Side-chain changes in a minibinder against butyrate--acetoacetate CoA-transferase subunit A

The target is butyrate--acetoacetate CoA-transferase subunit A from Bacillota.

Target sequence: MSKVVTAKEAVSHIKDGDVLLIGGFLQGGIPDVLVGAVLETDAKNLTIVSNDTGTAETNIIKLQQAGKVSKVMATYIGANPETGRMMIEDPTSVQLFPQGTLAEKIRAGGAGIAAFLTPTGVGTIVEEGKQKMELNGREYLLETALRGNVALVHASVADEFGNCFMRGSTKNFNAIMPAACDYVAVEAEKIVPVGELDPELVTVPGIFVDAVVKVGE

Starting binder sequence: GRVLANLLVRIARRALPGKGVSEEEFEALRAALEEAVDAGDLARARQIMRDFLGEEFDPSVEFMVSVAIDIYQGAGDDDEIQRRLFRLYLPNS

Backbone model:
Amino acid sequence: MSKVVTAKEAVSHIKDGDVLLIGGFLQGGIPDVLVGAVLETDAKNLTIVSNDTGTAETNIIKLQQAGKVSKVMATYIGANPETGRMMIEDPTSVQLFPQGTLAEKIRAGGAGIAAFLTPTGVGTIVEEGKQKMELNGREYLLETALRGNVALVHASVADEFGNCFMRGSTKNFNAIMPAACDYVAVEAEKIVPVGELDPELVTVPGIFVDAVVKVGE
Amino acid sequence: GRVLANLLVRIARRALPGKGVSEEEFEALRAALEEAVDAGDLARARQIMRDFLGEEFDPSVEFMVSVAIDIYQGAGDDDEIQRRLFRLYLPNS
Repeated sequence: MSKVVTAKEAVSHIKDGDVLLIGGFLQGGIPDVLVGAVLETDAKNLTIVSNDTGTAETNIIKLQQAGKVSKVMATYIGANPETGRMMIEDPTSVQLFPQGTLAEKIRAGGAGIAAFLTPTGVGTIVEEGKQKMELNGREYLLETALRGNVALVHASVADEFGNCFMRGSTKNFNAIMPAACDYVAVEAEKIVPVGELDPELVTVPGIFVDAVVKVGE
Repeated sequence: GRVLANLLVRIARRALPGKGVSEEEFEALRAALEEAVDAGDLARARQIMRDFLGEEFDPSVEFMVSVAIDIYQGAGDDDEIQRRLFRLYLPNS
């Protein structure tokens, strides 16, 4: 059964208060068509989890400007002035993470791992409210898994069953977020018939994917 | 740019306890950082920190530098807002 749908259909499952995991890295592999489609929904009080909040030219900023976003969890926000404004007006609306920490929290969420220990973040705001442990003379933070309601990710190629190939720098957050969410929408640059995507190239198996949307055309 | 440059030097001092770095070296760092920040070259400011700290530029230090730069960019030219957000994000200084 084909999972190819319109962008509107793909994001129609997003509800008030949902936690959206949005893939991409510094504009590379950002699922901007899917993010733009969220703008047309009635959903509000959204939490955005992403490596970054893009730029003034990408669509995360438009969700924020429309008043749909109540919280941002990210590793970098400096290219998006609307996220900067949110942080100034209410510092608790923006939570910053070391990149490896955010990625590992998501990976743990997708793998069913409850928590892990890392020395990263000790002595920073990251340690606030977290259990700190000493092992072999070194301090660690106990980090907990992160899951979301909906993943919006970008793929270079997808087939009609949702098997995805993600080229190079597109991988990173796009590859780990699907397993950490209850619903997964993929925007693909190219969609091929089932059987035409080499199984050895599959980055995200179709079993994790609920909807596939064609970028462009 | 003085607030961000001072903040970055404090991060560097914290990363280098007992490393034998002179006050003259920290002042040279501060001056170089302030020049880069005043020129709007935040990538250069980050690189100056990486070069100065070498192996001590670990993920925790990288995070603190990134937060400092993000706060600077988000707060614009308002030094008081920058200091306030800095205390929230990096309170032990």

Every structure here is computed, and every binding outcome is inferred from those models rather than measured.

The first step makes the mutation Y89->R in helix 5 of the starting binder, which serves as the parent until a variant betters it. This parent has no reliable placement on the target, so the tyrosine's partners are unknown. Predicted binding is reduced. The variant cannot be placed reliably either, though a positive charge may be a poor substitute for a largely nonpolar ring.

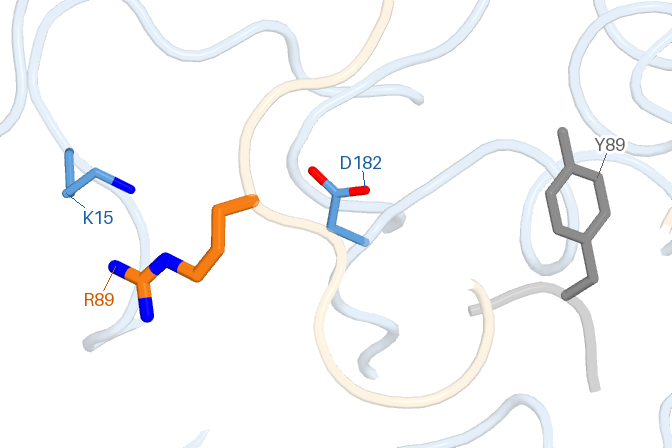
Y89->R is shown near target K15 and D182 with the parent overlaid on the variant's pose, the old side chain in gray, the new one in orange and target residues in blue. Each close-up shows one of several predicted models, with close polar atoms joined by dashes; only those that persist from model to model count as bonds in the text.

At the same position, Y89->L exchanges the ring for a branched aliphatic group. Predicted binding is essentially unchanged, and tyrosine stays. The pose remains uncertain, but leucine may preserve some useful hydrophobic character that arginine lacks.

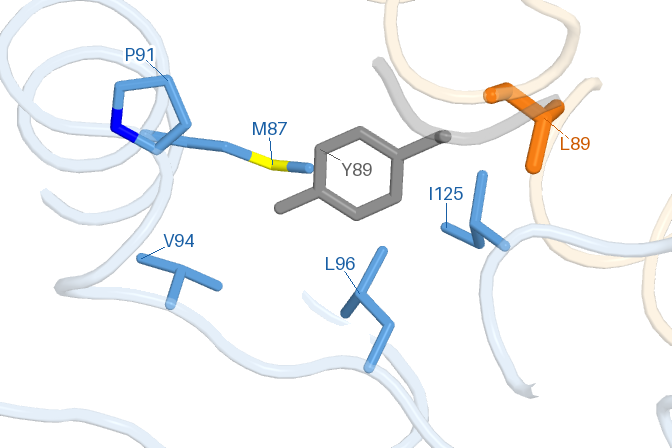
Y89->L is shown with target M87, P91, V94, L96 and I125.

In binder helix 4, V67->K puts a long, charged side chain in place of a small hydrophobic one whose contacts cannot be assigned. The predicted effect is negative. Lysine is costly to bury, which could matter here, although neither model is firm enough to show it.

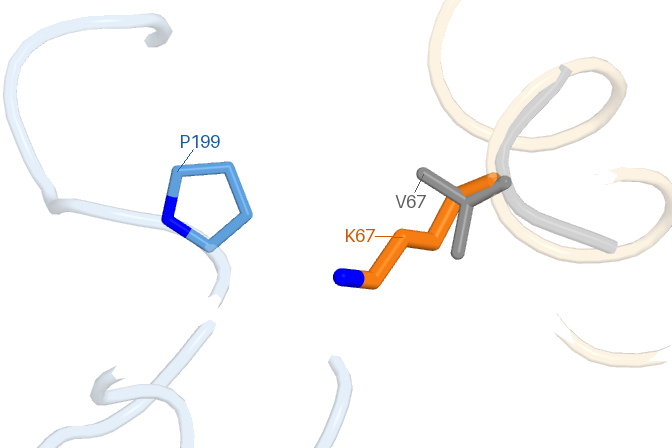
V67->K is shown near target P199, with the parent overlaid on the variant's pose.

S60->E, also in helix 4, replaces a small hydroxyl side chain with a longer acidic one. The step reduces predicted binding. Either size or charge could be responsible, and with both poses in doubt the two cannot be separated.

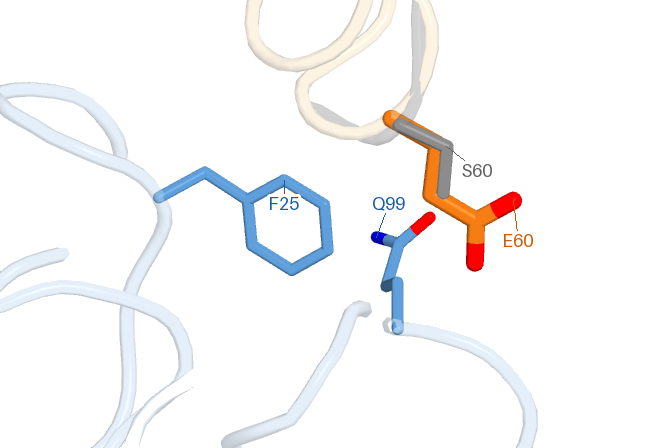
S60->E is shown near target F25 and Q99, with the parent overlaid on the variant's pose.

F63->V removes an aromatic ring, its partners likewise undefined, from the same helix. Predicted binding is reduced. No dependable pose emerges, but valine offers less packing surface and suits a helix less well, and either could contribute.

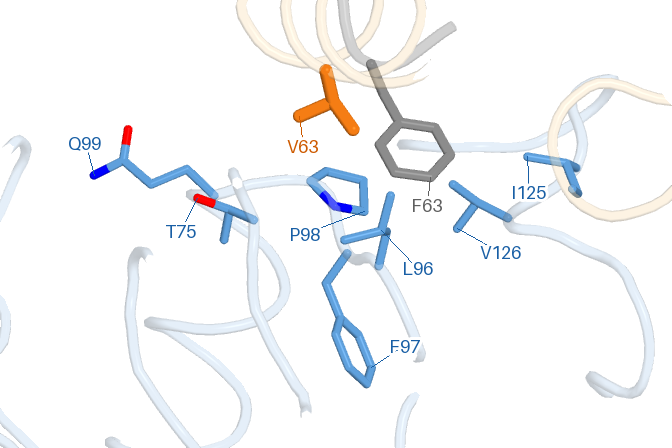
F63->V is shown with target residues including L96, F97, P98, I125 and V126.

At the neighboring binder position, M64->W trades a flexible thioether for a rigid indole. The predicted effect is negative. The placement is still unsettled, so crowding by the larger ring is only a conjecture.

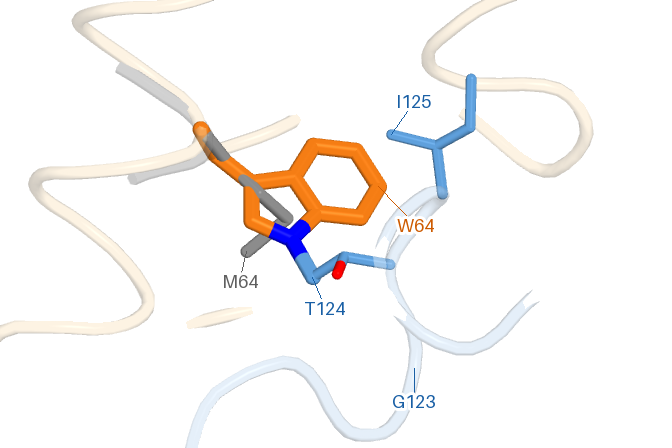
M64->W is shown with target G123, T124 and I125.

Back in helix 5, Y89->S keeps a hydroxyl group while removing the ring that carries it. This reduces predicted binding and leaves the pose unresolved. Since leucine is tolerated and arginine and serine are not, the position seems to need some nonpolar bulk.

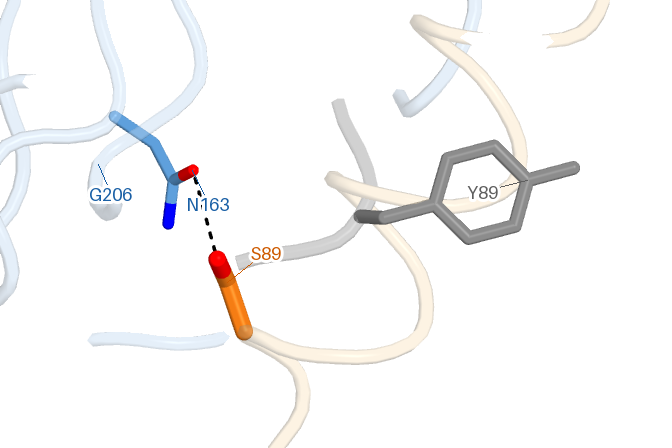
Y89->S is shown near target N163 and G206, with the parent overlaid on the variant's pose.

F63->K replaces the helix 4 phenylalanine with a flexible cation. The predicted effect is negative, and the starting binder remains the parent. Contacts again cannot be trusted, but the valine and lysine results together suggest a preference for a large hydrophobic group.

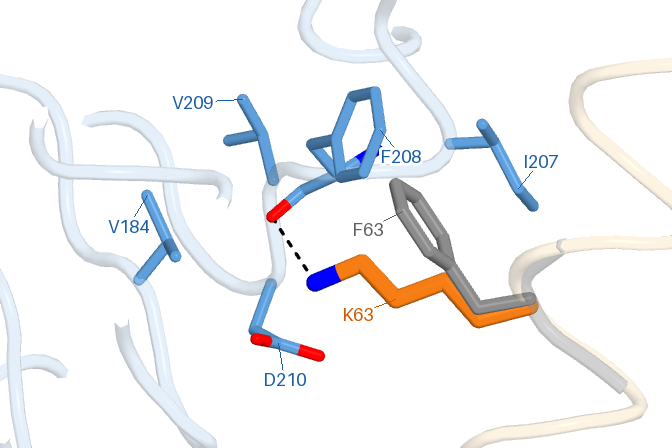
F63->K is shown near target V184 and I207 to D210, with the parent overlaid on the variant's pose.

L88->H puts an imidazole in helix 5, in place of a leucine with no assignable partners. Predicted binding is greatly improved, and the variant becomes the parent. The binder now takes a well-defined pose, with H88 resting against target P91. A flat ring can stack favorably on proline, and histidine tolerates partial exposure to water better than leucine does. Both properties may help, although this contact alone hardly explains so large a change.

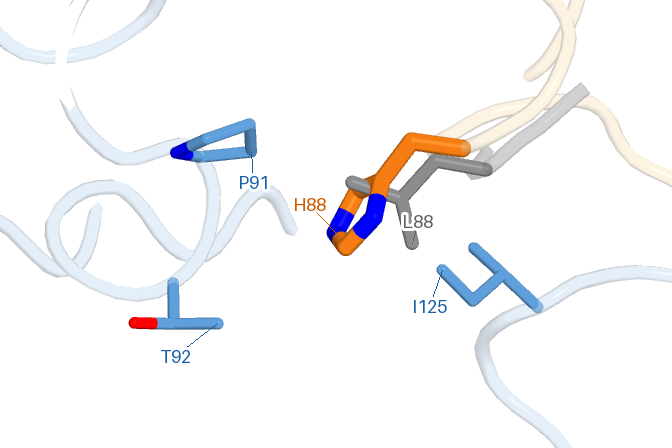
L88->H is shown with target P91, T92 and I125.

D70->Q alters a helix 4 aspartate that lies against target Y76 and I77 and hydrogen-bonds to the backbone of I77 and G78. The predicted effect is positive, and the mutation is carried forward. Q70 still touches target Y76 but bonds to the backbone of T75 and I77. Aspartate ordinarily only accepts hydrogen bonds, whereas glutamine reaches farther and can also donate them. A neutral amide probably matches this loop's backbone better and costs less to remove from water.

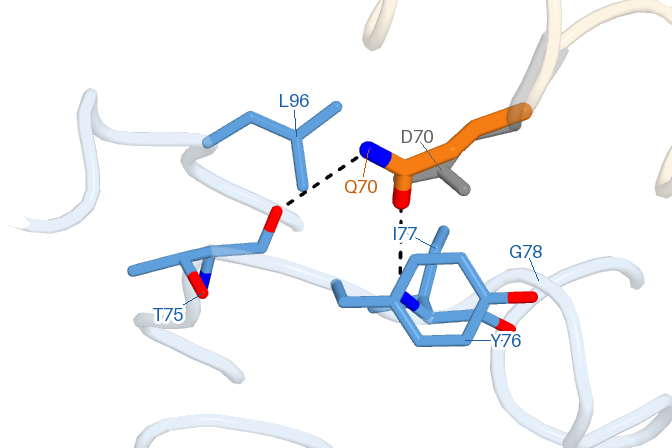
D70->Q is shown with target T75, Y76, I77, G78 and L96.

One turn along helix 4, G74->V adds a side chain where glycine only grazes target G84, M87 and I88. Predicted binding is improved, and this variant is the new parent. V74 sits against all three residues, while contacts from binder I71 to target M87 and from binder L85 to target P91 fall away. Valine probably fills a space beside the target helix, where G84 has no side chain, and covers enough nonpolar surface to outweigh those losses.

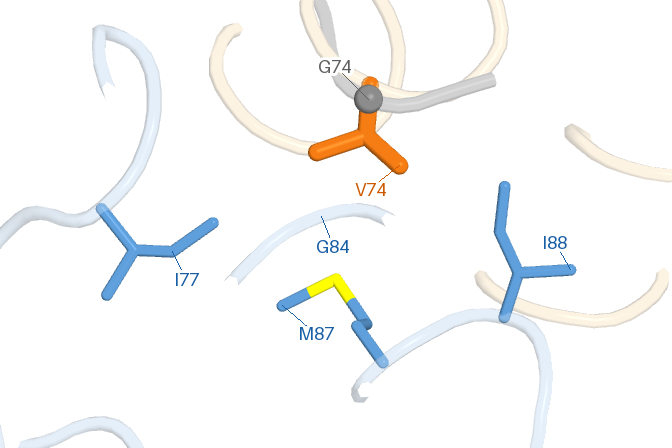
G74->V is shown with target I77, G84, M87 and I88.

Y89->W enlarges the helix 5 tyrosine, which in this parent contacts target M87, P91 and L96 and hydrogen-bonds to the backbone of P91 and V94. Predicted binding is reduced. Tryptophan touches target M87, V94, Q95 and L96 but makes neither hydrogen bond, and binder R14 loses its bond to the backbone of target G123. Extra ring surface apparently does not make up for tyrosine's fit and well-placed hydroxyl.

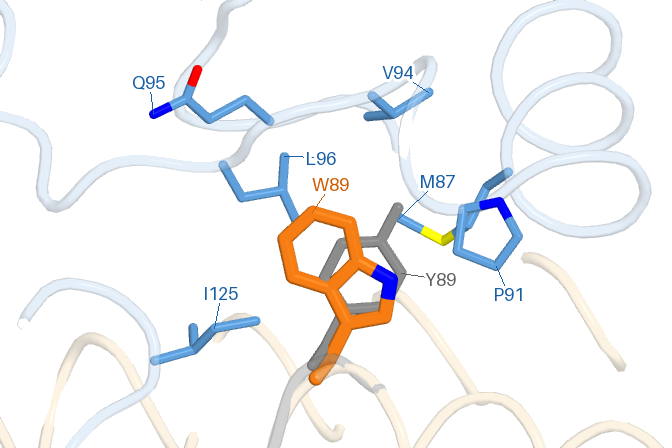
Y89->W is shown with target M87, P91, V94, Q95, L96 and I125.

L85->I substitutes an isomer for the helix 5 leucine that presses against target M87 and I88. The predicted effect is strongly negative. Isoleucine keeps both partners, but the interface shifts elsewhere. Target I125 loses binder F63 and gains Y89, binder V74 leaves target M87, and binder N92 no longer bonds to the backbone of target G123. Branching close to the main chain may alter how the helix seats, with effects well beyond the mutated site.

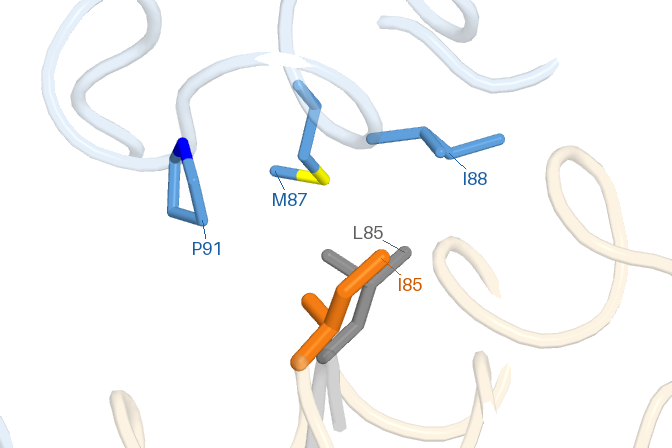
L85->I is shown with target M87, I88 and P91.

In helix 2, L33->A shortens a leucine that has no persistent contact with the target. Predicted binding is about the same, and the parent is kept. Alanine makes no lasting contact either, as expected of a position outside the interface.

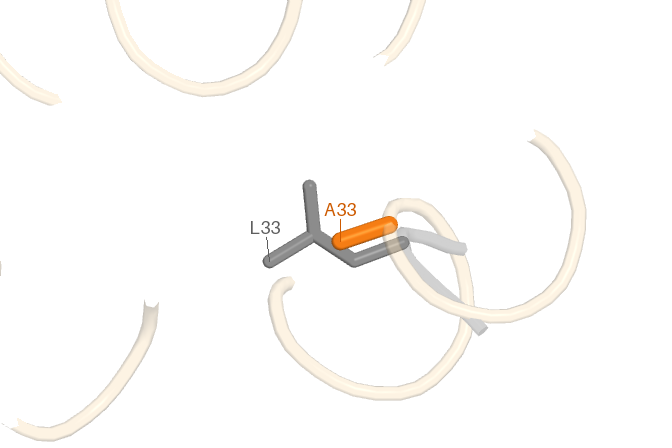
L33->A is shown with no target residue near enough to draw.

L85->E places a carboxylate where the helix 5 leucine meets target M87 and I88. Predicted binding is sharply reduced. Glutamate only brushes target M87, I88 and P91. Binder F63 parts from target T124 and I125, and binder V67 from target L96, while binder Y89 gains packing and a main-chain hydrogen bond with target I125. The nonpolar patch probably cannot compensate for a buried charge. Together with the isoleucine result, this suggests that both shape and hydrophobicity matter here.

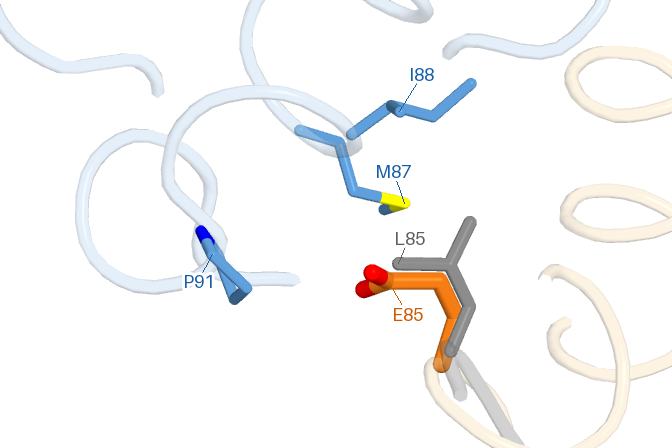
L85->E is shown with target M87, I88 and P91.

Q73->V replaces a helix 4 glutamine that hydrogen-bonds to target Y76 and lies against G78. The predicted effect is roughly neutral, so glutamine stays. Valine loses the bond and scarcely reaches target G78, while binder L85 regains contact with target P91. The changes may offset each other, or the bond may be worth little in competition with water.

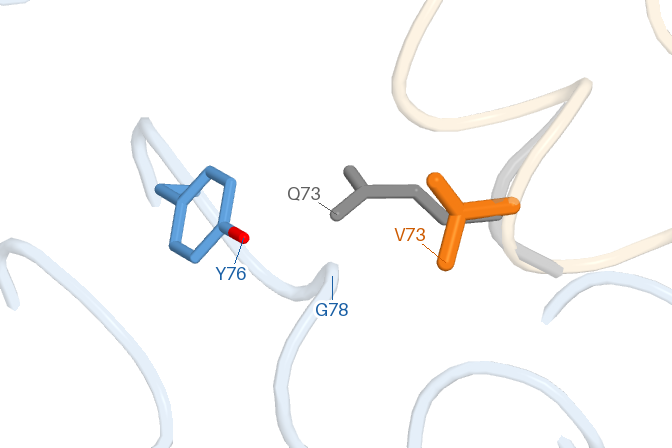
Q73->V is shown with target Y76 and G78.

I71->M lengthens a helix 4 side chain that makes only glancing contact with target M87. The mutation reduces predicted binding. Methionine does pack against M87, but binder V74 loses that same partner, binder Y89 leaves target L96, and binder R84 loses its hydrogen bond to the backbone of target I88. The longer chain seems to gain its contact by displacing neighbors that contribute more.

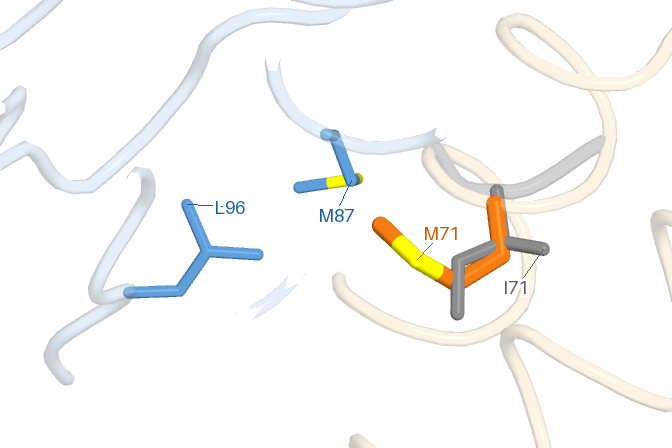
I71->M is shown with target M87 and L96.

In helix 1, R14->S shortens an arginine that hydrogen-bonds to the backbone of target G123. Predicted binding is effectively unchanged, and the mutation is not retained. Serine has no regular partner on the target. The arginine's bond therefore appears dispensable, perhaps because holding a long, flexible side chain still costs about as much as the bond returns.

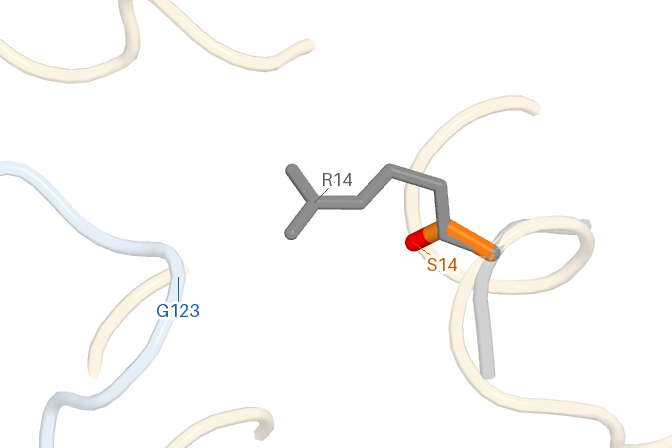
R14->S is shown with target G123.

The best design of the series carries L88->H + D70->Q + G74->V. Its predicted binding is greatly improved over the start, and its interface is modelled with confidence.

Final binder sequence: GRVLANLLVRIARRALPGKGVSEEEFEALRAALEEAVDAGDLARARQIMRDFLGEEFDPSVEFMVSVAIQIYQVAGDDDEIQRRLFRHYLPNS

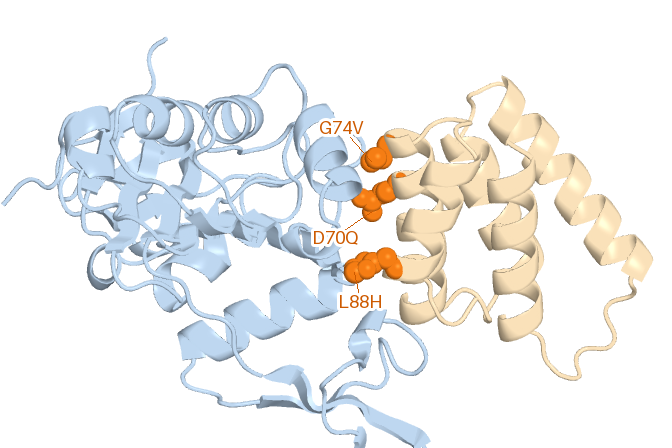
The final complex is shown with the target in pale blue, the binder in pale orange and the side chains from L88->H + D70->Q + G74->V as orange spheres.

The predictions favor a binder that covers this target's nonpolar surface with helices 4 and 5 and hydrogen-bonds to the backbone nearby. Around target G84, M87, I88 and P91, they favor a compact valine at binder position 74, leucine at 85 and histidine at 88, with a tyrosine at 89 that both packs and bonds. Binder I81 and R84 add contacts to target I88, although neither is varied. The target loop from T75 to G78 is better served by a neutral amide at binder position 70 than by a short acid. Binder F63 spans target L96 to P98 and T124 to V126 and appears to need its large hydrophobic ring, flanked by V67 on target L96 and M64 on target T124. A small polar S60 bonds to the backbone of target G121.

The same predictions disfavor the charges tried at binder positions 60, 63, 67, 85 and 89, small side chains at 63 and 89, tryptophan at 64 and 89, methionine at 71, and isoleucine at 85. The evidence at 60, 63, 64 and 67, and for arginine and serine at 89, comes from uncertain poses and deserves more caution. Positions 14, 33 and 73 tolerate the replacements tried. In these models, a new contact is worth having only when it outweighs what it disturbs elsewhere.